# Minibinder variants against a DUF4399 domain-containing protein

The target was a DUF4399 domain-containing protein, with this sequence: MYKLIAVAALVVSATWGAADFAAAAGAPSPHGAYAYIGYPNDGQVVPANKPFRVWFGLRYMGVAPKGVKYPNTGHHHLLIDTDLPPLDQEIPSDRNHLHFGAGETETTIQLPPGKHTLQLLMGDDMHVPHSPPVYSKKITVIAR

The binding site covered several strands and their neighboring loops, which offered a mix of exposed backbone, hydrophobic side chains and charged groups.

The starting design was a 65-residue minibinder: GDEYEDLPVVRAKTEAERDRLAREAIRDWNRRNGRSPDDELDNLGARLDFDDDTDLYRAFVFIRK

In silico complex, binder last:
Amino acid sequence: MYKLIAVAALVVSATWGAADFAAAAGAPSPHGAYAYIGYPNDGQVVPANKPFRVWFGLRYMGVAPKGVKYPNTGHHHLLIDTDLPPLDQEIPSDRNHLHFGAGETETTIQLPPGKHTLQLLMGDDMHVPHSPPVYSKKITVIAR
Amino acid sequence: GDEYEDLPVVRAKTEAERDRLAREAIRDWNRRNGRSPDDELDNLGARLDFDDDTDLYRAFVFIRK
Repeated sequence: MYKLIAVAALVVSATWGAADFAAAAGAPSPHGAYAYIGYPNDGQVVPANKPFRVWFGLRYMGVAPKGVKYPNTGHHHLLIDTDLPPLDQEIPSDRNHLHFGAGETETTIQLPPGKHTLQLLMGDDMHVPHSPPVYSKKITVIAR
Repeated sequence: GDEYEDLPVVRAKTEAERDRLAREAIRDWNRRNGRSPDDELDNLGARLDFDDDTDLYRAFVFIRK
């Protein structure tokens, strides 16, 4: 959308729109990169009330801790009992959106009885999903 | 379902200290609820990560009502 030159002279500091509309999307990712959950498996029964390990996988991309700005790297976020968040802004940080900014490739969780979902999503050095996004299939586990 | 009692969020400079504090929080909850400190709970959730705002290892511990 164009602005008048006089408006641009007065408000150009506000809005040459292309600069102001620079993509909010995260760092580039290699085509074909994906995350995966190495354990547990989709549909697996895990014991309720006992800790178990979740292993984070990644193909065609490297793991780097927060604050390391390096091409084709990022760190895992574990989504528990939630859907993918908006992919054009920082990934939330709460008990449904775990952050592994030290470059961890595993964690330990304990689930109350019932069905739960797990999914991985990669974040760049600013915790924004890459462009294109790099994530895993959502899996279901059954705690009993 | 969607109703939980969240224990205070645990943060520590090391994973080992975070884990120790999380275990103590569970033991303390057990004591407050008339249980042996080492009793297993059948409704406990625990999730471990790294808190980006404080640069501390974090644990969420909660009990489903």

Its third strand ran along the target, pairing with the backbone of target Q110 and H99, while its first and fourth strands met the loop around target R95. Structures and binding effects alike were computed with a model, not measured. Each step made one mutation in the current lead, the best design up to that point, and was compared with it.

## 1. A to I at position 46

In the predictions, A to I at position 46 appeared to boost binding. A46, in the binder's third strand, had met target Q110 through a backbone hydrogen bond. Isoleucine kept that bond and added side-chain packing against Q110, although binder F62 lost touch with target P112. The added packing and the preference of β-branched residues for strands may both have helped. The mutation was carried forward.

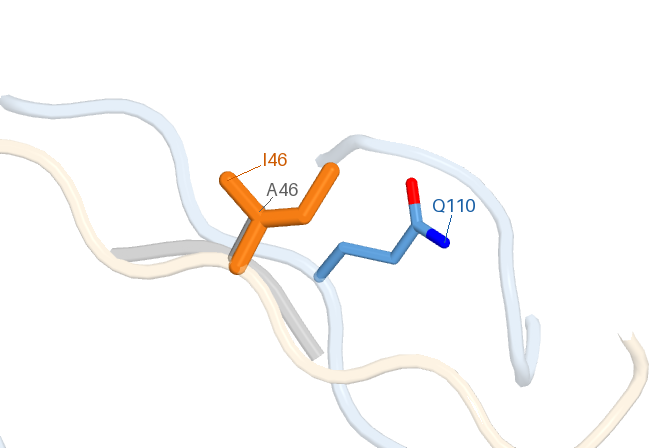
A to I at position 46 beside target Q110, with the old side chain in gray, the new one in orange and the target in blue. In every panel, a dashed line is a polar contact in that particular model; the text goes by what most predictions agree on, which may be fewer bonds.

## 2. R to M at position 64

Applied to this binder, R to M at position 64 was predicted to be neutral for binding. The fourth-strand arginine had hydrogen-bonded to the backbone of target P113. Methionine instead rested against target P112, and binder F62 regained its contact with that proline. Nonpolar packing seems to have roughly offset the lost polar bond. The current lead kept R64.

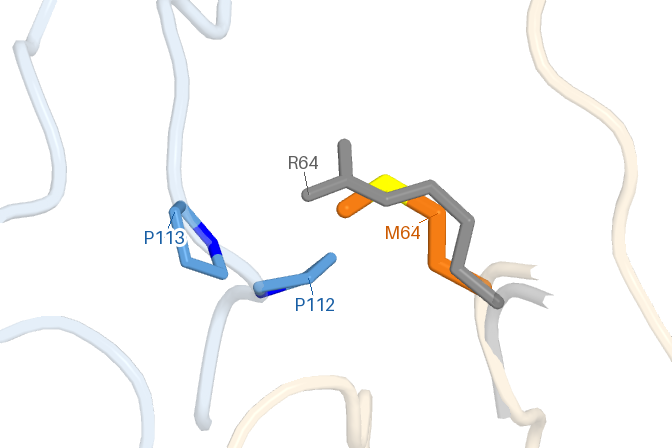
R to M at position 64, with target P112 and P113.

## 3. L to H at position 44

Introduced into this binder, L to H at position 44 was a major setback for predicted binding. L44, in the third strand, had leaned on target Q110 while its backbone bonded to target N49. With histidine, the binder could not be placed reliably, leaving no new contacts to interpret. A polar ring may have fitted this spot less well than an aliphatic side chain. L44 stayed.

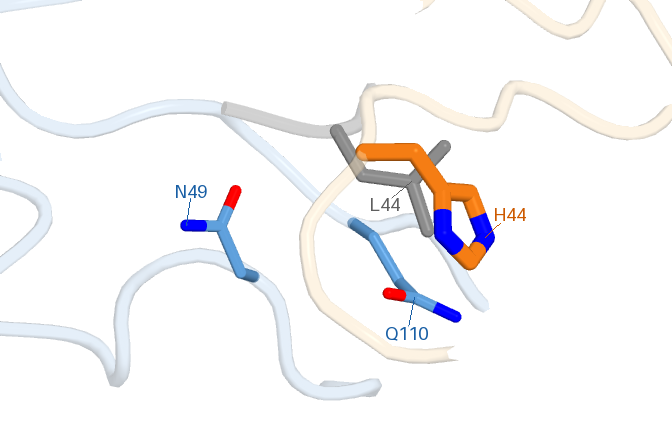
L to H at position 44, with target N49 and Q110.

## 4. E to K at position 15

All told, the variant with E to K at position 15 was predicted to bind more strongly. The position lay in the binder's first helix, where neither residue made lasting contact with the target. Elsewhere, binder D53 gained a hydrogen bond to target H127. The charge reversal may have acted indirectly, but the contacts did not show how. This variant became the current lead.

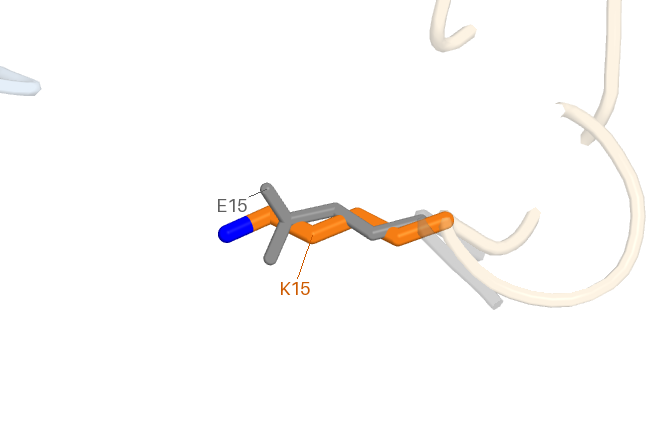
E to K at position 15, with no target residue near enough to be drawn.

## 5. R to V at position 58

Basically, R to V at position 58 pushed modelled binding sharply downward. From the fourth strand, arginine had hydrogen-bonded to target S93, which a short, nonpolar valine side chain cannot do. The variant gave no dependable complex, so it was unclear whether that bond or something else about the substitution was responsible. The mutation was dropped.

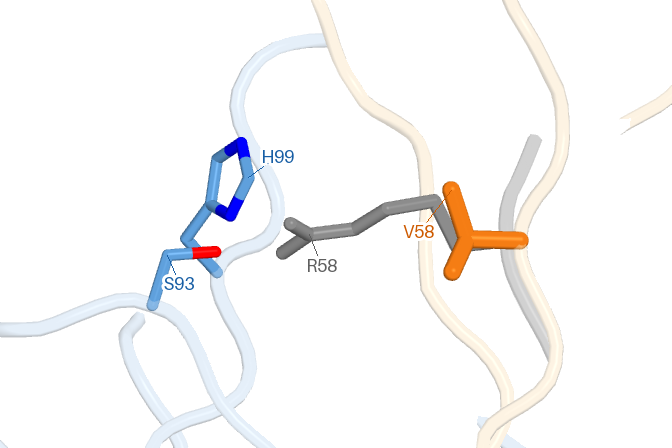
R to V at position 58, with target S93 and H99.

## 6. D to S at position 53

Applied to the current lead, D to S at position 53 was computed to be binding-neutral. This loop aspartate had hydrogen-bonded to target H127 but also sat near the negative charge of target E90. Serine made no persistent contact, and binder D6 stopped packing against target R95. Relief from repulsion may have balanced those losses. D53 was retained.

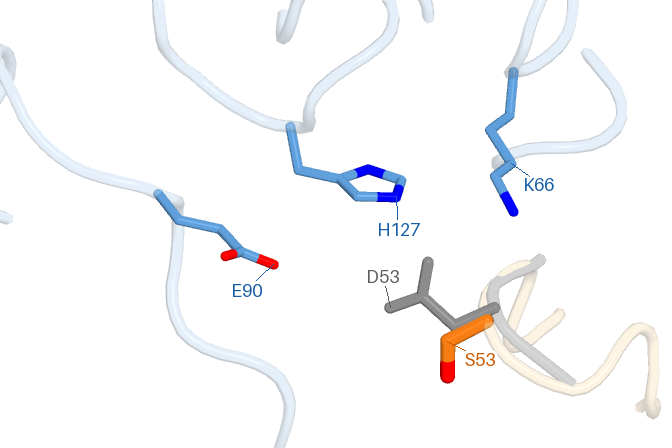
D to S at position 53, with target K66, E90 and H127.

## 7. D to S at position 49

In the model, D to S at position 49 appeared to compromise binding severely. D49, in the third strand, had lain against target L98, H99 and F100 and hydrogen-bonded to the H99 backbone. The serine variant had no trustworthy placement on the target. This particular lead may have depended on the aspartate's contacts, though the cause could not be traced. D49 stayed.

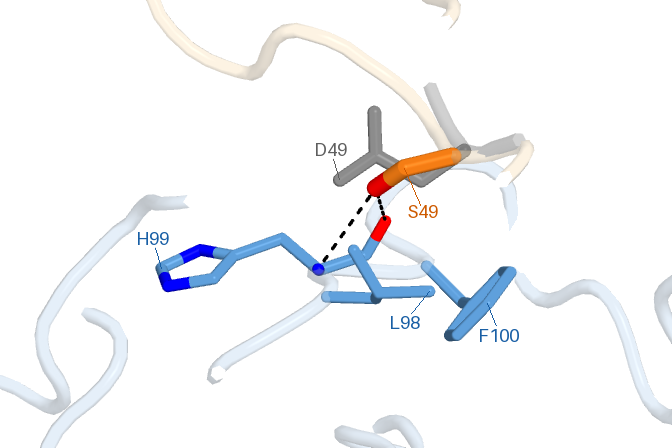
D to S at position 49, with target L98, H99 and F100.

## 8. F to D at position 60

In this binder, F to D at position 60 was predicted to be highly detrimental to binding. The fourth-strand phenylalanine had covered target D94, R95 and L98, and no reliable complex emerged without it. Aspartate probably both stripped nonpolar cover from L98 and brought a like charge toward D94. The current lead kept F60.

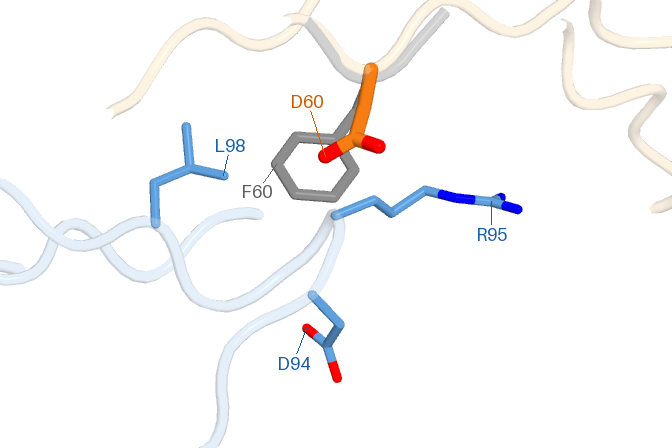
F to D at position 60, with target D94, R95 and L98.

## 9. D to H at position 52

Once introduced, D to H at position 52 was a large setback for computed binding. The loop aspartate had touched target K66 and G101 and hydrogen-bonded to target H127. Histidine preserved these contacts, adding a backbone bond to K66 and packing against H127, so the contacts alone did not explain the drop. Losing a negative charge beside K66 was one possible cause. D52 remained.

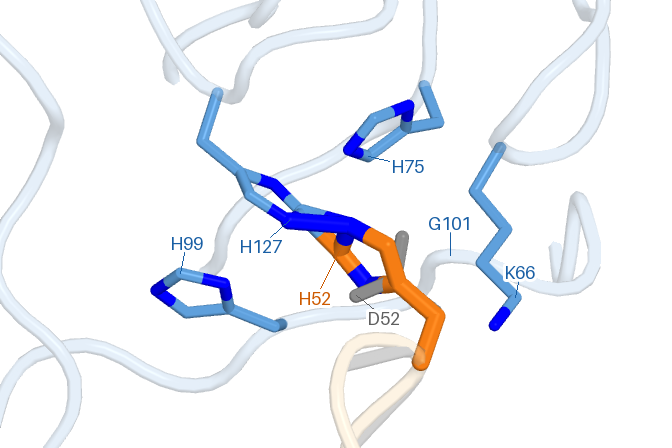
D to H at position 52, with target K66, H75, H99, G101 and H127.

## 10. L to Y at position 48

Overall, the variant with L to Y at position 48 was expected to bind more weakly. At this third-strand position, both residues bonded through their backbone to target T107 and rested against target T108. The unchanged contacts offered no explanation, although the larger, stiffer tyrosine may have been harder to accommodate. The mutation was set aside.

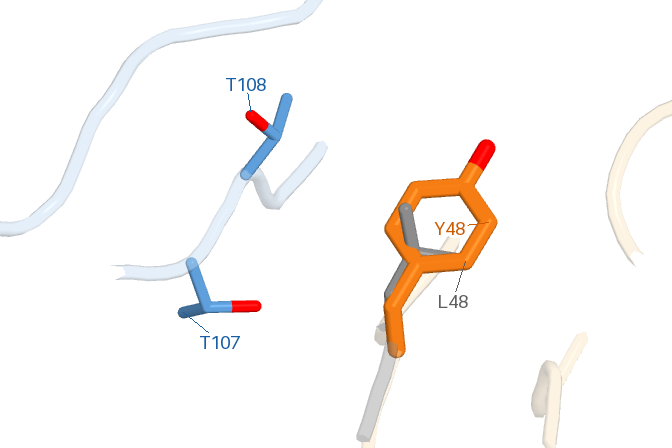
L to Y at position 48, with target T107 and T108.

## 11. R to L at position 47

Put simply, R to L at position 47 pushed predicted binding strongly upward. The third-strand arginine had sat among target I80, R95, L98 and I109. It formed a salt bridge with target D81 and a hydrogen bond to the R95 backbone, but also held its positive charge close to that of R95.

Leucine gave up the polar bonds and kept the same packing partners. It probably suited this largely hydrophobic patch because it avoided both the repulsion and the cost of shielding a charge from water. Elsewhere, binder L44 gained a backbone bond to target Q110 and binder D52 a hydrogen bond to target H99. Binder Y4 lost contact with target R95, as did binder L48 with target T107 and T108. The variant became the current lead.

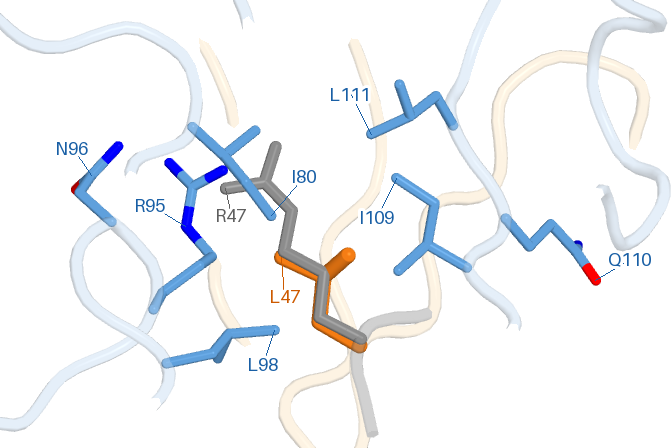
R to L at position 47, with target residues including I80, R95, L98 and I109.

## 12. R to T at position 58

Applied to the current lead, R to T at position 58 was binding-neutral in the model. Threonine lost the hydrogen bond to target S93 and found no steady partner, while binder D49 gained a hydrogen bond to target H99. The S93 bond thus looked dispensable here. The contrast with valine in step 5 could reflect threonine's polarity or a more tolerant lead, since both differed. R58 was kept.

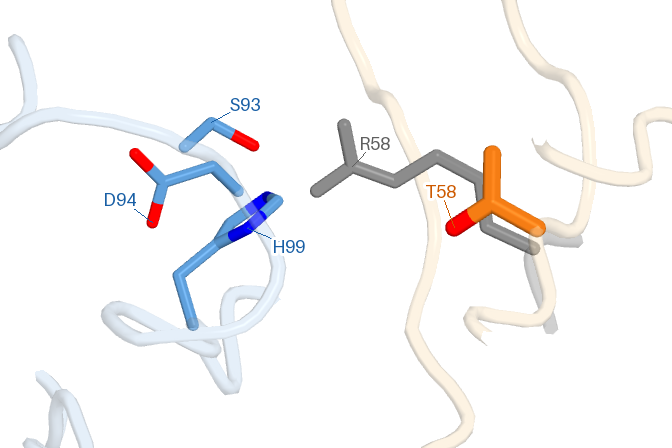
R to T at position 58, with target S93, D94 and H99.

## 13. L to F at position 44

By the calculations, L to F at position 44 appeared to compromise binding. In this lead, the leucine's backbone had bonded to target N49 and Q110. Phenylalanine kept the N49 bond but traded the Q110 bond for packing, and binder R64 lost its contact with target P112. Together with step 3, this suggested that rings sat poorly here. L44 stayed.

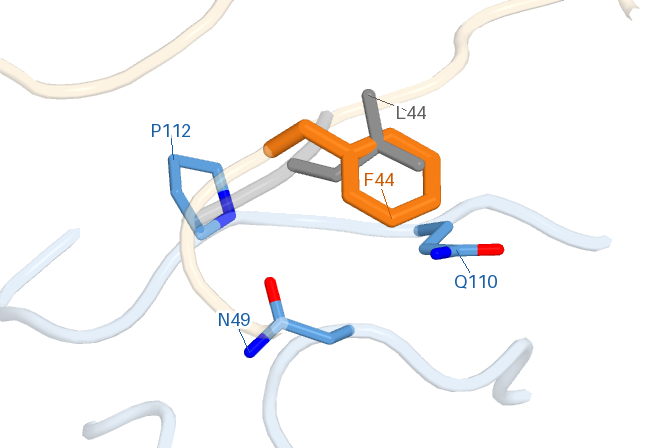
L to F at position 44, with target N49, Q110 and P112.

## 14. D to R at position 6

Applied to this binder, D to R at position 6 was predicted to be very harmful to binding. The first-strand aspartate had lain against target R95 and formed a salt bridge with it. Arginine put a positive charge there instead, and binder D52 also lost its bond to target H99. Turning attraction into repulsion was the likely cause. D6 was retained.

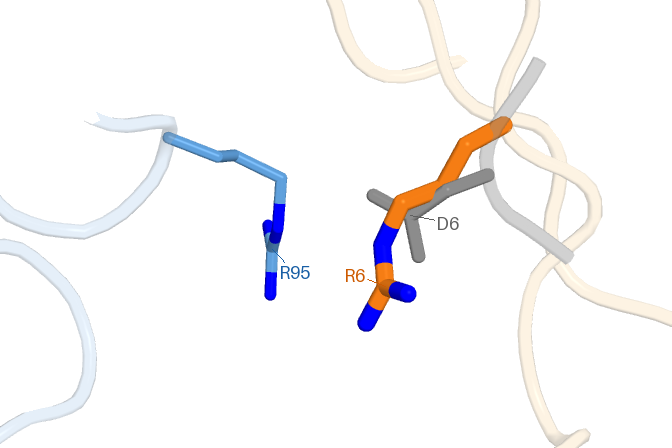
D to R at position 6, with target R95.

## 15. F to E at position 62

Introduced into the current lead, F to E at position 62 was a setback for modelled binding. The fourth-strand ring had packed against target R95 and P112, whereas glutamate formed a salt bridge with R95. Among other shifts, the binder's third strand gained contacts, but binder N43 lost its bond to target N49 and binder R64 its packing on P112. An exposed salt bridge was apparently a poor substitute for aromatic packing. F62 remained.

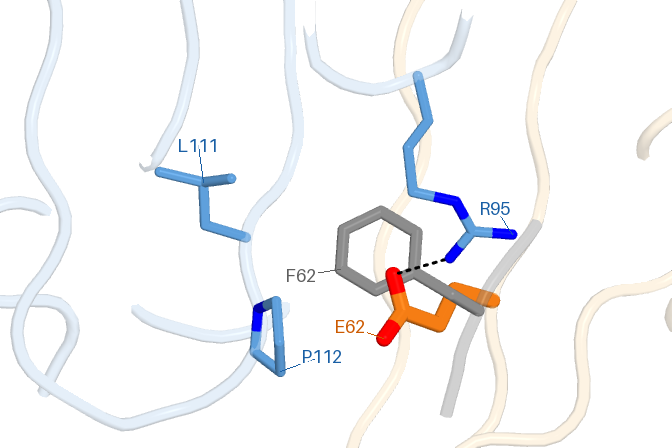
F to E at position 62, with target R95, L111 and P112.

## 16. D to S at position 49

Essentially, D to S at position 49 moved predicted binding neither up nor down. Aspartate had packed against target L98 and bonded to the backbone of target H99, while serine only grazed L98. The same mutation had been very damaging in step 7, and the two leads differed only at position 47. Binder L47 may have anchored the complex well enough to make these contacts optional. The current lead kept D49.

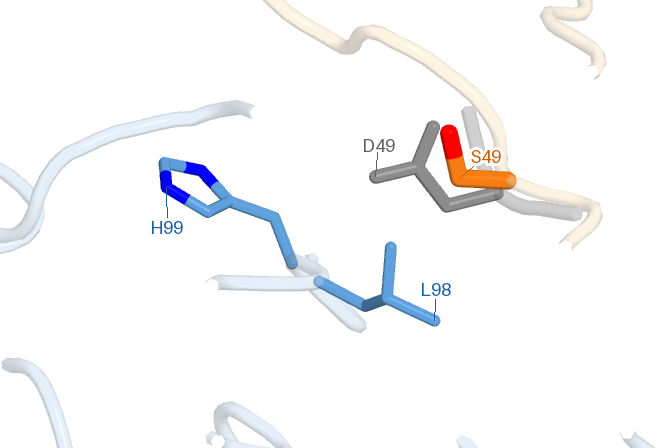
D to S at position 49, with target L98 and H99.

## 17. G to V at position 45

Applied to the current lead, G to V at position 45 was computed to disfavor binding strongly. The third-strand glycine had only brushed target Q110, L111 and P112. Valine pressed against P112, and binder L48 and D49 gained contacts. However, binder L44 lost its backbone bonds to target N49 and Q110, and binder D52 its bond to target H99. The added bulk probably displaced the strand. G45 was kept.

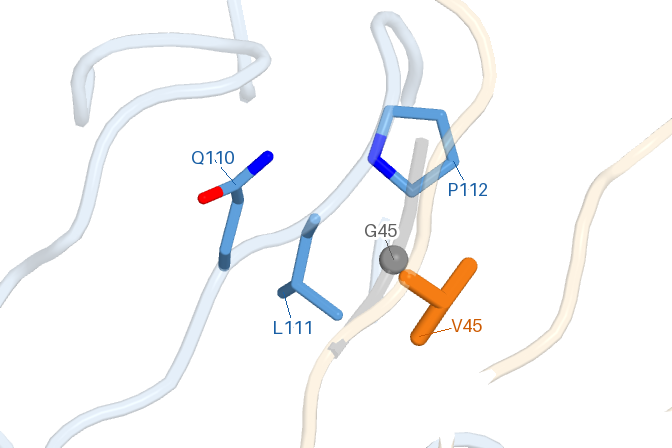
G to V at position 45, with target Q110, L111 and P112.

## The best design

The best design was the lead from step 11, which combined A to I at position 46, E to K at position 15 and R to L at position 47. Its interface was modelled with confidence, and its predicted binding was far better than that of the start.

Its sequence was: GDEYEDLPVVRAKTKAERDRLAREAIRDWNRRNGRSPDDELDNLGILLDFDDDTDLYRAFVFIRK

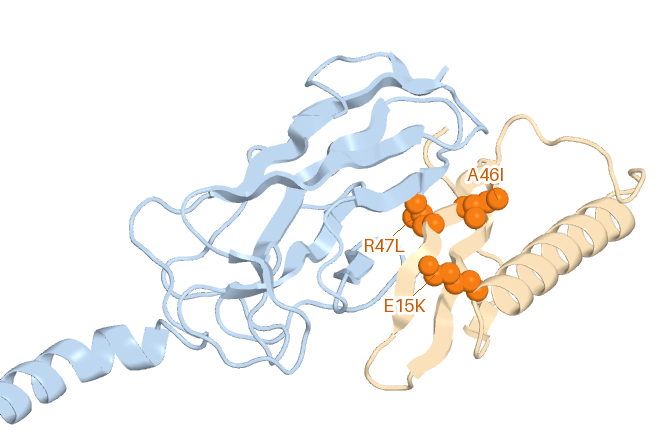
The whole final complex, with the target in pale blue, the binder in pale orange and the side chains that differ from the start as orange spheres.

## What this target wants from a binder

The predictions favored a binder strand held close to the backbone of target Q110, with leucine at position 44, glycine at 45 and isoleucine at 46. The largest gain came from an uncharged, aliphatic side chain at position 47, facing target I80, L98 and I109. Around target R95, they favored an acid at binder position 6 and phenylalanines at 60 and 62. Aspartate was preferred at position 52, beside target K66 and H127, and lysine at 15 helped for reasons that remained unclear.

Binder positions 53 and 64 tolerated the substitutions tried, while 49 and 58 did so only in the lead carrying L47. The predictions argued against rings at 44, 48 and 52, added bulk at 45, acids in place of the phenylalanines at 60 and 62, and positive charge next to target R95.